Engineer: Which surface of the target does the binder cover? The target is an IPT/TIG domain-containing protein from Streptomyces, and the binder is an 89-residue minibinder.
Target sequence: MALAGAAGPVTLTVTTPGDTSTLQRAYFHVNTPVLIGVAPPSGPLSGGNTVTLTGVHLIEATAVRFGTTAATAFTVVSDTRITAVVPAGVAGPTGVTVTTAGGTSNAVSYLYLPAPSSRL
Starting binder sequence: DFLFNFLKKKLMENKKMTLTIPDPNAKMILKAIIIHLLRFMFGDDVPITNTPIKDGAKIEAESKGKYKVTAIVKDDGTAVVEREEIKKQ

The predicted pose of the binder on its target:
Amino acid sequence: MALAGAAGPVTLTVTTPGDTSTLQRAYFHVNTPVLIGVAPPSGPLSGGNTVTLTGVHLIEATAVRFGTTAATAFTVVSDTRITAVVPAGVAGPTGVTVTTAGGTSNAVSYLYLPAPSSRL
Amino acid sequence: DFLFNFLKKKLMENKKMTLTIPDPNAKMILKAIIIHLLRFMFGDDVPITNTPIKDGAKIEAESKGKYKVTAIVKDDGTAVVEREEIKKQ
């Protein structure tokens, strides 16, 4: 695993009306995120609810995942806070991670609650 | 930073630009470039929303009273970035 991360180097072509430019070896530094917690830490397995992820180095997040499933949407509010729409999942605990070009965070636990069974 | 000054200049001059990377992992790299550009342009106080779509993602940021930038990043290694003025009636 690489140290605190970097995006690139890559060749990037930029096209605008009437012009095309190619940049060789595009490269920049992006920190690896760290997650502290998720609140609320549980919710329905149908998803659609919103949670807040707290951490550091979140400012350039490119992905949020609940297990292997991408969040339905997420908004990076600050370097320390993301709000995410929880995707549908299966009952039980899953790990939530945030990814930047610098790498993927540690997991924080989120619990998908089982669907209510018969009202007995 | 030469890269992000160059990209900002192109977007501010043209309202629309297309980014292409031939690397098969281009989606993640394009998303990273776009996110970094938006932070470079708007700072850390403007929320950035990422919404997965079919075969890609939509990335949006809006600076109150100025303009909105929307990027559509496709899994094929292209991204279209558009800037539009915000009008309130």

Analyst: It covers a mostly beta-strand surface. One target strand, Val10 to Thr16, offers Val10, Leu12 and Val14 as a greasy stripe, continued by Leu23, Ala26 and Phe28. Another, Thr72 to Val77, has an exposed backbone. Charge is sparse: Asp19 at one side, Glu60 at another. The binder lays helix 1 and helix 2 over the greasy parts, while its strand 1 pairs with the first target strand and its strand 2 with the second. All of this, structures and binding outcomes alike, is computed from models and not measured, so each effect is a prediction.

Engineer: Trial 1 is K10Y + N14Y, both on helix 1. What happens?

Analyst: The pair underperforms the starting design in silico by a wide margin. The binder's Lys10 packs against the target's Thr16 and forms a salt bridge with Asp19; Asn14 touches Thr16 and Pro17. Tyr10 hydrogen-bonds Asp19 and Ser21 and reaches Val14, but Tyr14 loses Pro17, and the binder's Phe6 loses Val14. A likely factor is charge: tyrosine cannot replace lysine's salt bridge. The two edits aren't separated here.

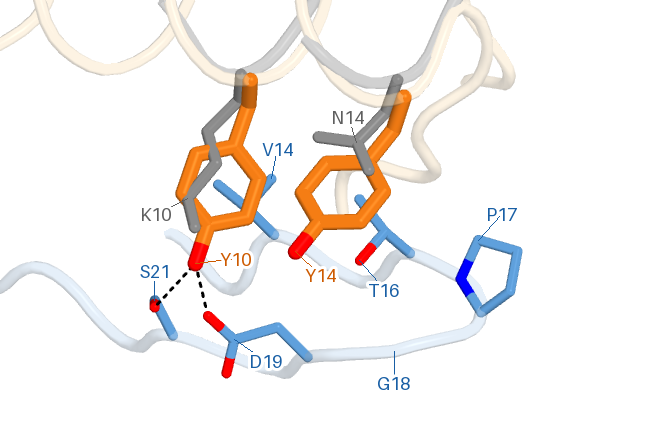
K10Y and N14Y near the target's Thr16, Asp19 and Ser21, with old side chains in gray, new ones in orange and target residues in blue. Each close-up shows one of several predicted models, with close polar atoms joined by dashes; the discussion ignores those that don't recur across predictions.

Engineer: Trial 2 is F6M, also on helix 1, against the same starting design.

Analyst: The modelled interface deteriorates. Phe6 sits on the target's Val14, Ser21 and Leu23, whereas Met6 keeps only a faint touch on Val14. Binder Leu3 picks up Leu23 and Lys10 gains a hydrogen bond to Ser21, yet the prediction still falls. Methionine probably fills this greasy patch less well than the broad phenylalanine ring.

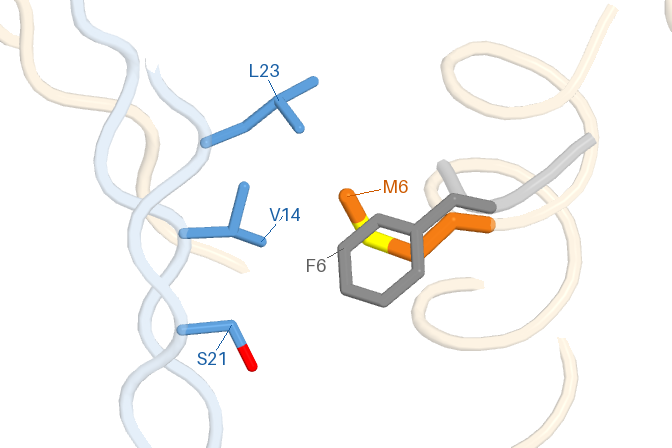
F6M beside the target's Val14, Ser21 and Leu23.

Engineer: Trial 3 is P47A + N50D, at the loop before strand 2 and in the strand itself.

Analyst: Far worse than the best design so far, by prediction. Pro47 only grazes the target's Thr75 and Val76. Asn50 does more: its side chain hydrogen-bonds the backbone of Thr62, and its own backbone pairs with that of Phe74. With both edits, neither position is placed reliably in the model. A negative charge beside Phe74 may suit this edge poorly, but the pair can't be split.

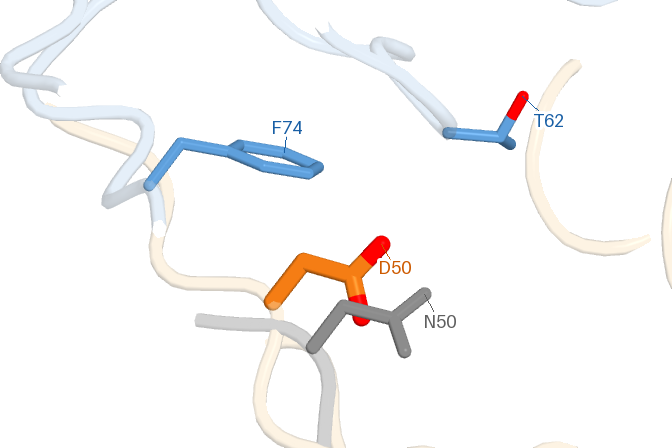
N50D near the target's Thr62 and Phe74.

Engineer: Trial 4 is L3M + R39F, one edit on each helix.

Analyst: It ranks far below the best design so far in silico. Met3 trades Leu3's contact with the target's Ala26 for Leu12, Leu23 and Phe28. Phe39 still packs on Ile59 but gives up the hydrogen bonds that Arg39's side chain makes to the backbone of Ile59 and Val76. Binder Ile33 also leaves Leu12, and Asp44 leaves Ile59. Losing a polar group that serves two backbone sites is a plausible cause, though L3M may share the blame.

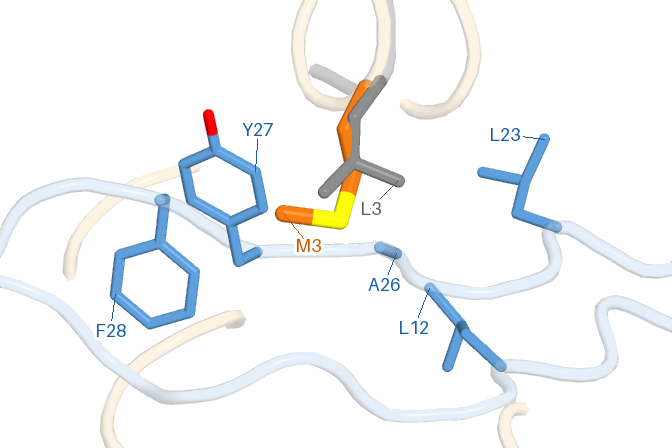
L3M near the target's Leu12, Leu23, Ala26 and Phe28.

Engineer: Trial 5 is D44E + N50I, in a loop and in strand 2.

Analyst: Another large predicted loss. Asp44 packs on the target's Ile59, and Glu44 hardly reaches it. Ile50 keeps the backbone pairing and the packing with Phe74 but drops the side-chain hydrogen bond to the backbone of Thr62. Binder Met28 gains Ala101. Either edit could be responsible, and these modest contact changes don't fully explain so large a drop.

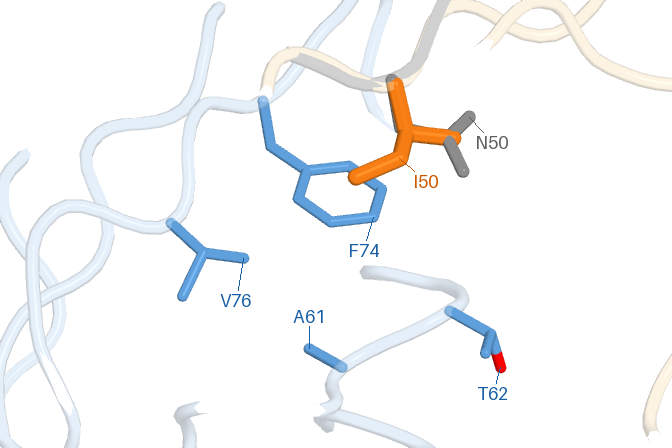
N50I near the target's Thr62 and Phe74.

Engineer: Trial 6 is F2W + F6L, both on helix 1.

Analyst: This one underperforms in silico. Residue 2 has no steady contact with the target before or after. Leu6 loses everything Phe6 holds: Val14, Ser21 and Leu23. As with methionine, the likely problem is that a smaller, non-aromatic side chain leaves the patch poorly covered, although F2W isn't ruled out as a contributor.

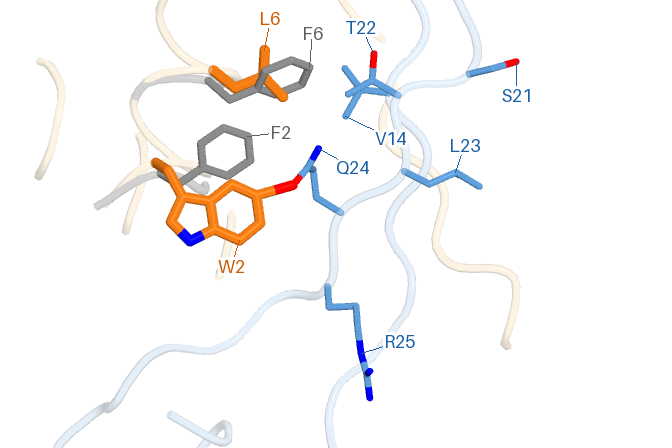
F2W and F6L, with the target's Val14, Ser21 and Leu23 among the residues drawn.

Engineer: Trial 7 is H36R, on helix 2.

Analyst: It outperforms the starting design in silico and becomes the best design so far. His36 packs on the target's Phe28 and Glu60 and hydrogen-bonds Glu60. Arg36 keeps the packing, forms a salt bridge with Glu60, and its side chain adds a hydrogen bond to the backbone of His29. A positive charge facing a glutamate is the probable reason.

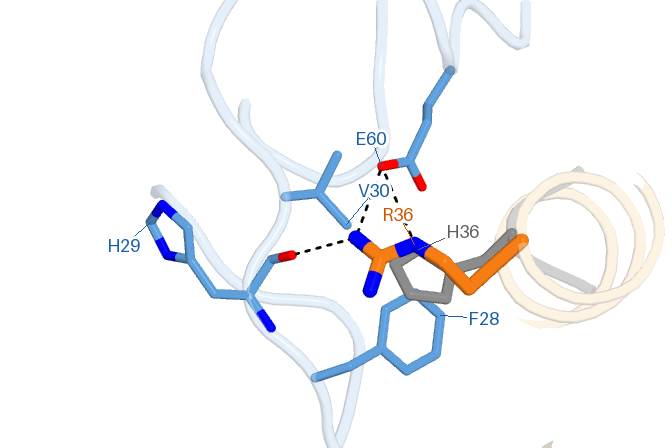
H36R near the target's Phe28, His29 and Glu60.

Engineer: Trial 8 keeps Arg36 and adds I35V + N50I, on helix 2 and strand 2.

Analyst: The modelled interface improves again, so both edits are carried forward with Arg36. Val35 keeps the target's Glu60 but lets go of Thr62. Ile50 now packs on Thr62 as well as Phe74 and retains the backbone pairing, without Asn50's side-chain hydrogen bond. Greasy contact may be repaying that loss. N50I also appears in trial 5's poor result, so its effect seems to depend on its companions, and neither edit earns the credit alone.

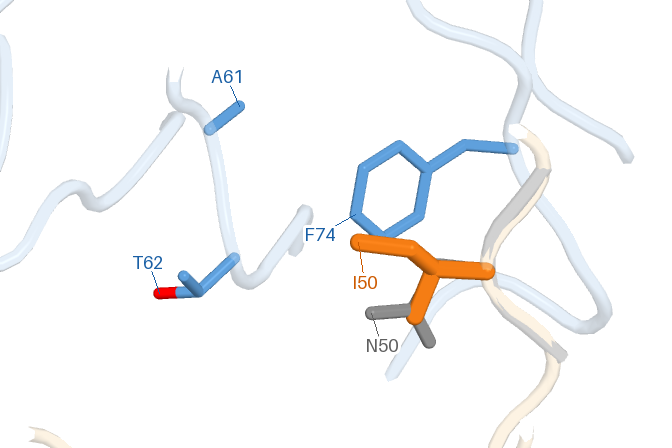
N50I near the target's Ala61, Thr62 and Phe74.

Engineer: Trial 9 is P22K + K31M, in a loop and on helix 2.

Analyst: No clear predicted change, so the best design so far stands. Lys22 grazes the target's Thr11 just as Pro22 does, and Met31 packs on Thr62 as Lys31 does. Binder Ile33 loses Leu12. The near-identical contacts at the edited positions fit the flat result.

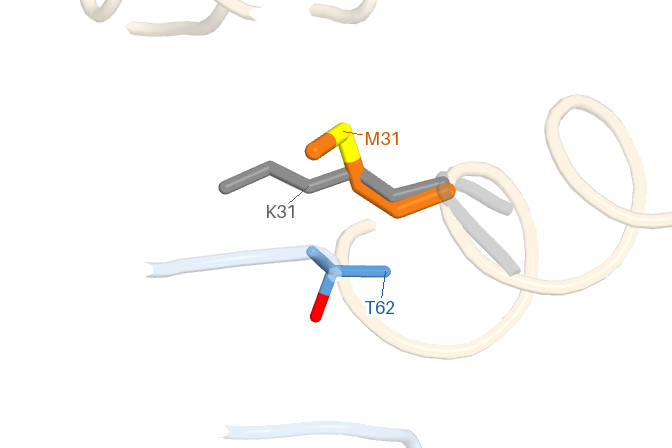
K31M beside the target's Thr62.

Engineer: Trial 10 is M28A, on helix 2.

Analyst: It ranks level with the best design so far, which is kept. Met28 only brushes the target's Thr62, Thr99 and Ala101, and Ala28 has no steady contact. Binder Lys31 gains a side-chain hydrogen bond to the backbone of Thr62. Trimming a side chain that contributes so little contact would be expected to cost little.

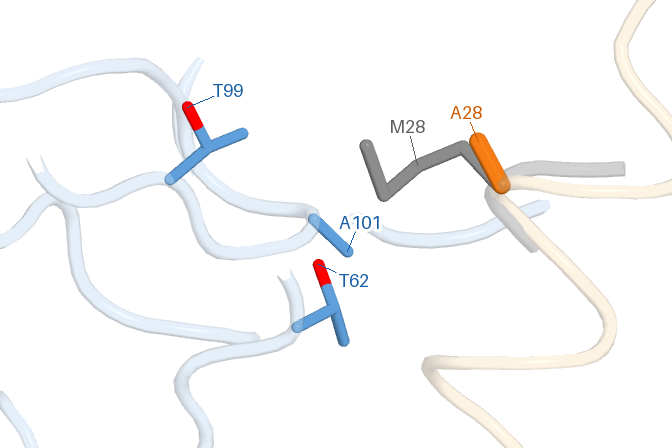
M28A near the target's Thr62, Thr99 and Ala101.

Engineer: Trial 11 is F4Y + L30Q, one edit on each helix.

Analyst: Predicted binding gets worse. Phe4 packs on the target's Phe28, while Tyr4 only skims it. Leu30's slight touch on Leu12 disappears with Gln30, and binder Ile33 loses Leu12 too. Both edits add polarity next to greasy target residues, which probably hurts, but their shares are unknown.

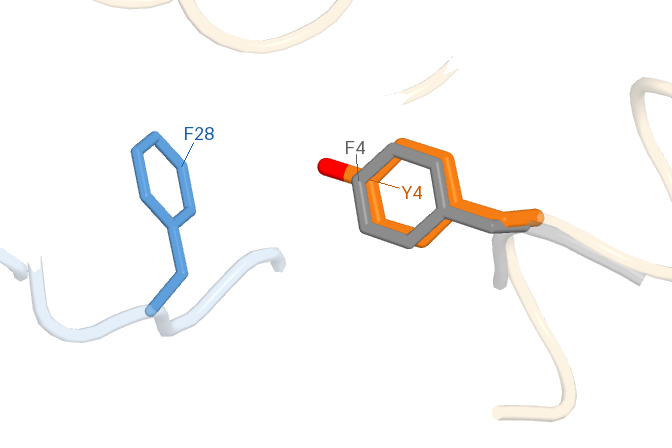
F4Y beside the target's Phe28.

Engineer: Trial 12 is R83L, in strand 5.

Analyst: Essentially unchanged in silico, and not carried forward. Neither Arg83 nor Leu83 makes steady contact with the target, so a neutral prediction is unsurprising.

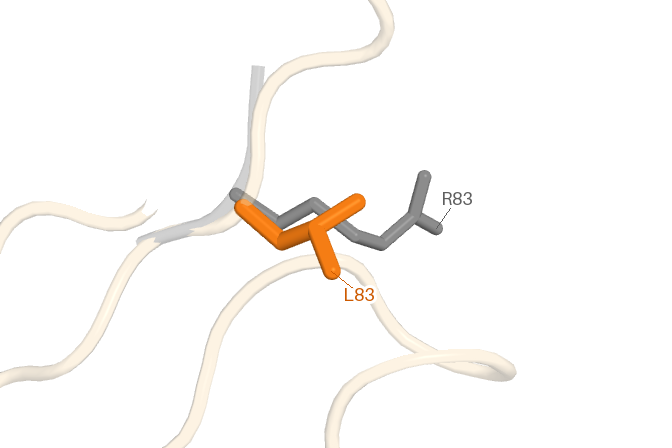
R83L on the binder, with no target residue close enough to be drawn.

Engineer: Trial 13 is N5Y, on helix 1.

Analyst: This matches the best design so far without displacing it. Residue 5 lacks steady target contact as asparagine and as tyrosine; even a large aromatic ring finds nothing to hold from here.

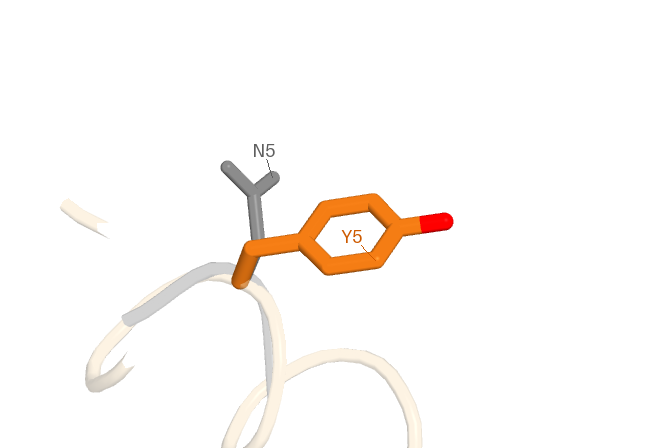
N5Y on the binder, with no target residue close enough to be drawn.

Engineer: Trial 14 is R36N, back at the helix 2 position edited in trial 7.

Analyst: The modelled interface deteriorates badly, and Arg36 stays. Asn36 still packs on the target's Phe28 and Glu60 but loses both the salt bridge with Glu60 and the hydrogen bond to the backbone of His29. Binder Lys31 gains a hydrogen bond to the backbone of Thr62, which doesn't compensate. Asparagine is shorter and uncharged, so it likely cannot do arginine's job.

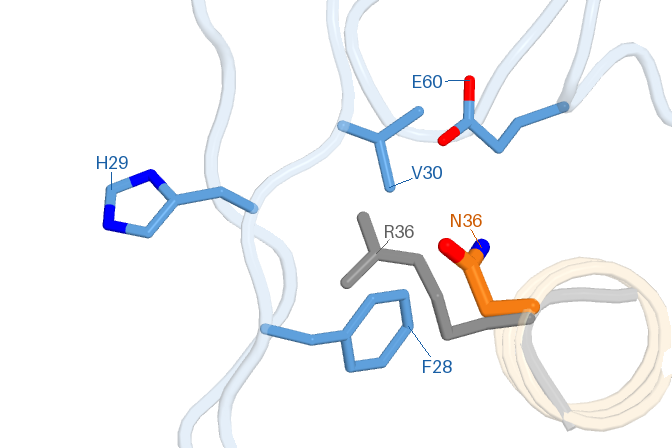
R36N near the target's Phe28, His29 and Glu60.

Engineer: Trial 15 is I29S + K31L, both on helix 2.

Analyst: There is no clear difference in silico, and neither edit is kept. Ile29 packs on the target's Ala7 and Val10, while Ser29 just grazes Val10. Leu31 holds Thr62 as Lys31 does. The lost packing at 29 might suggest a penalty, but none is predicted, and the contacts don't say why.

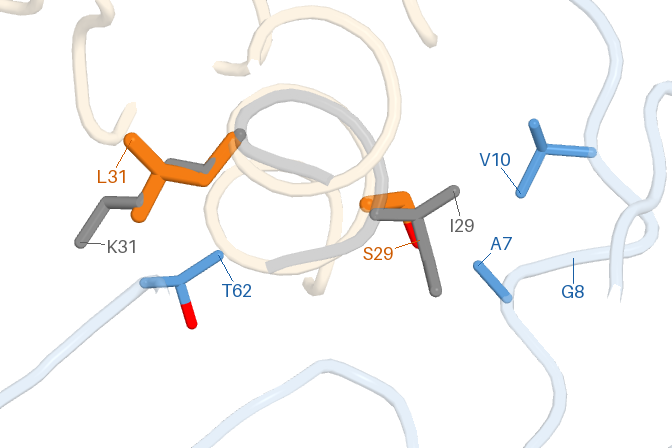
I29S and K31L near the target's Ala7, Val10 and Thr62.

Engineer: Trial 16 is L19Y + I50L, one edit in each pairing strand.

Analyst: The combination underperforms the best design so far in silico. Tyr19 still packs on the target's Val14, and Leu50 keeps Thr62, Phe74 and the backbone pairing. The losses lie on helix 1: Phe6 and Leu7 leave Val14, and Lys10 leaves Thr16. The bulkier Tyr19 may be crowding that helix, but the pair leaves this open.

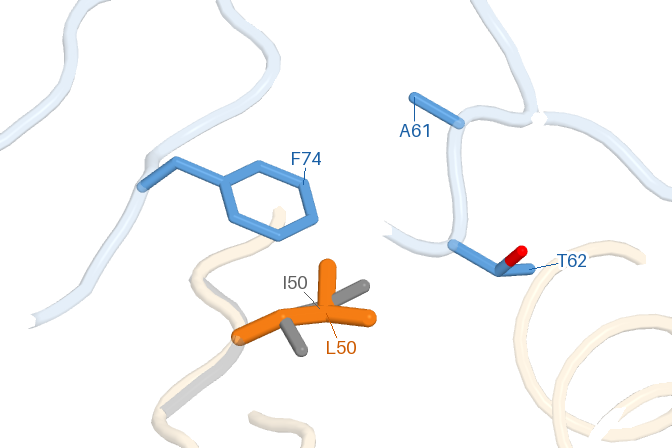
I50L near the target's Ala61, Thr62 and Phe74.

Engineer: Trial 17 is N14V, on helix 1, where trial 1 also has an edit.

Analyst: Predicted binding holds about level, so Asn14 remains. Val14 keeps the target's Thr16 and loses Pro17, a contact that seems to matter little. Tyr14 loses Pro17 as well, which shifts suspicion for trial 1 towards K10Y, though tyrosine is much larger than valine.

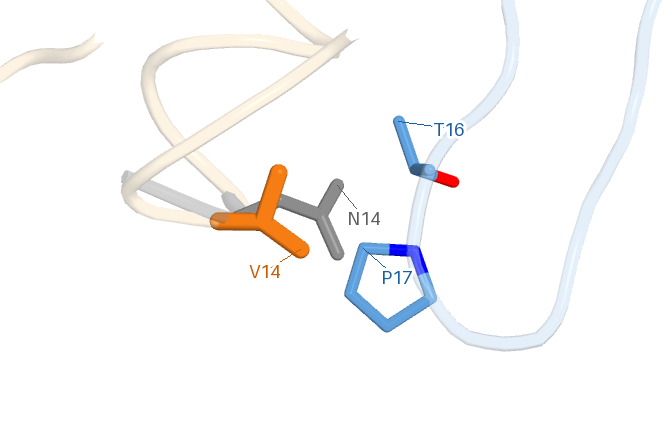
N14V near the target's Thr16 and Pro17.

Engineer: Trial 18 is D1S + P52Q, at the chain start and in strand 2.

Analyst: It outperforms in silico, and both edits join the best design so far. Residue 1 has no steady target contact either way. Pro52 merely skims the target's Ala70 to Ala73, whereas Gln52 packs on Ala70 and pairs backbone to backbone with Thr72. Proline has no backbone N–H, so replacing it plausibly allows that pairing. Lys31 also gains a hydrogen bond to the backbone of Thr62, while Arg39 loses its one to Val76. P52Q looks the likelier contributor, but it isn't tested alone.

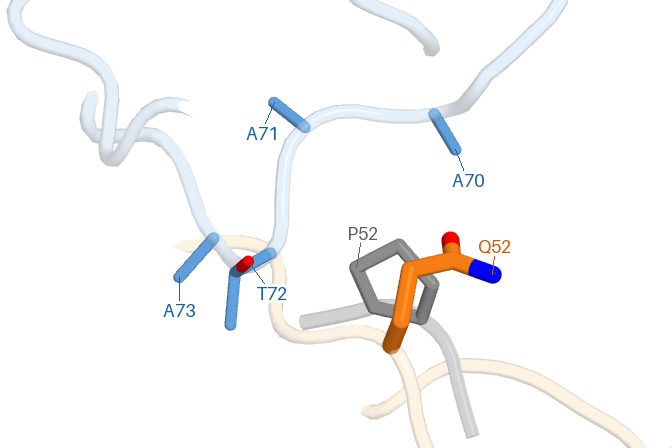
P52Q near the target's Ala70, Ala71 and Thr72.

Engineer: Which design finishes as the best, and what does it carry?

Analyst: The design from trial 18, with D1S, I35V, H36R, N50I and P52Q. It is predicted to bind far better than the starting design.
Final binder sequence: SFLFNFLKKKLMENKKMTLTIPDPNAKMILKAIIVRLLRFMFGDDVPITITQIKDGAKIEAESKGKYKVTAIVKDDGTAVVEREEIKKQ

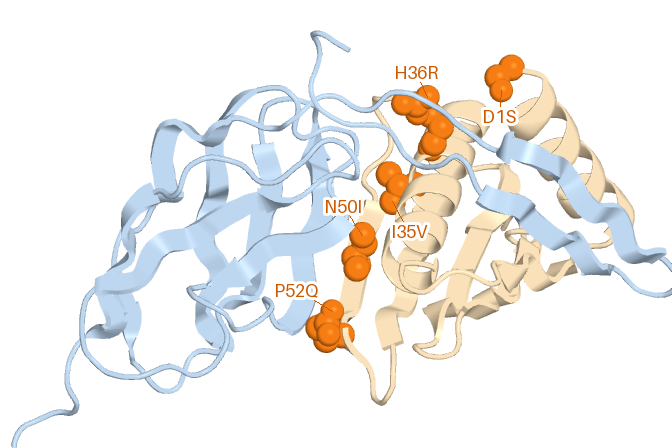
The whole final complex, with the target in pale blue, the binder in pale orange and the side chains that differ from the start as orange spheres.

Engineer: So what does this target want from a binder?

Analyst: The predictions favor a large aromatic at position 6, over Val14, Ser21 and Leu23 of the target; methionine ranks worse, as does leucine alongside F2W. Phenylalanine at 4 suits the target's Phe28, with the caution that tyrosine is tried only with L30Q.

Position 36 gives the clearest lesson: arginine, long and positive, answers Glu60, and both histidine and asparagine rank lower. Keeping Lys10 opposite Asp19 and Arg39 near Ile59 also looks wise, though the evidence comes from paired edits.

In strand 2, backbone pairing with the target's Phe74 and Thr72 is worth protecting. Isoleucine at 50 is favored in the final setting, but not alongside D44E. Aspartate there, tried with P47A, goes with a large loss, and proline at 52 is best avoided if pairing with Thr72 is wanted.

Positions 5, 14, 28 and 83 tolerate the single edits tried, and 31 accepts lysine, methionine or leucine in the combinations tested. Those are places to adjust other properties, not where to expect predicted gains in binding.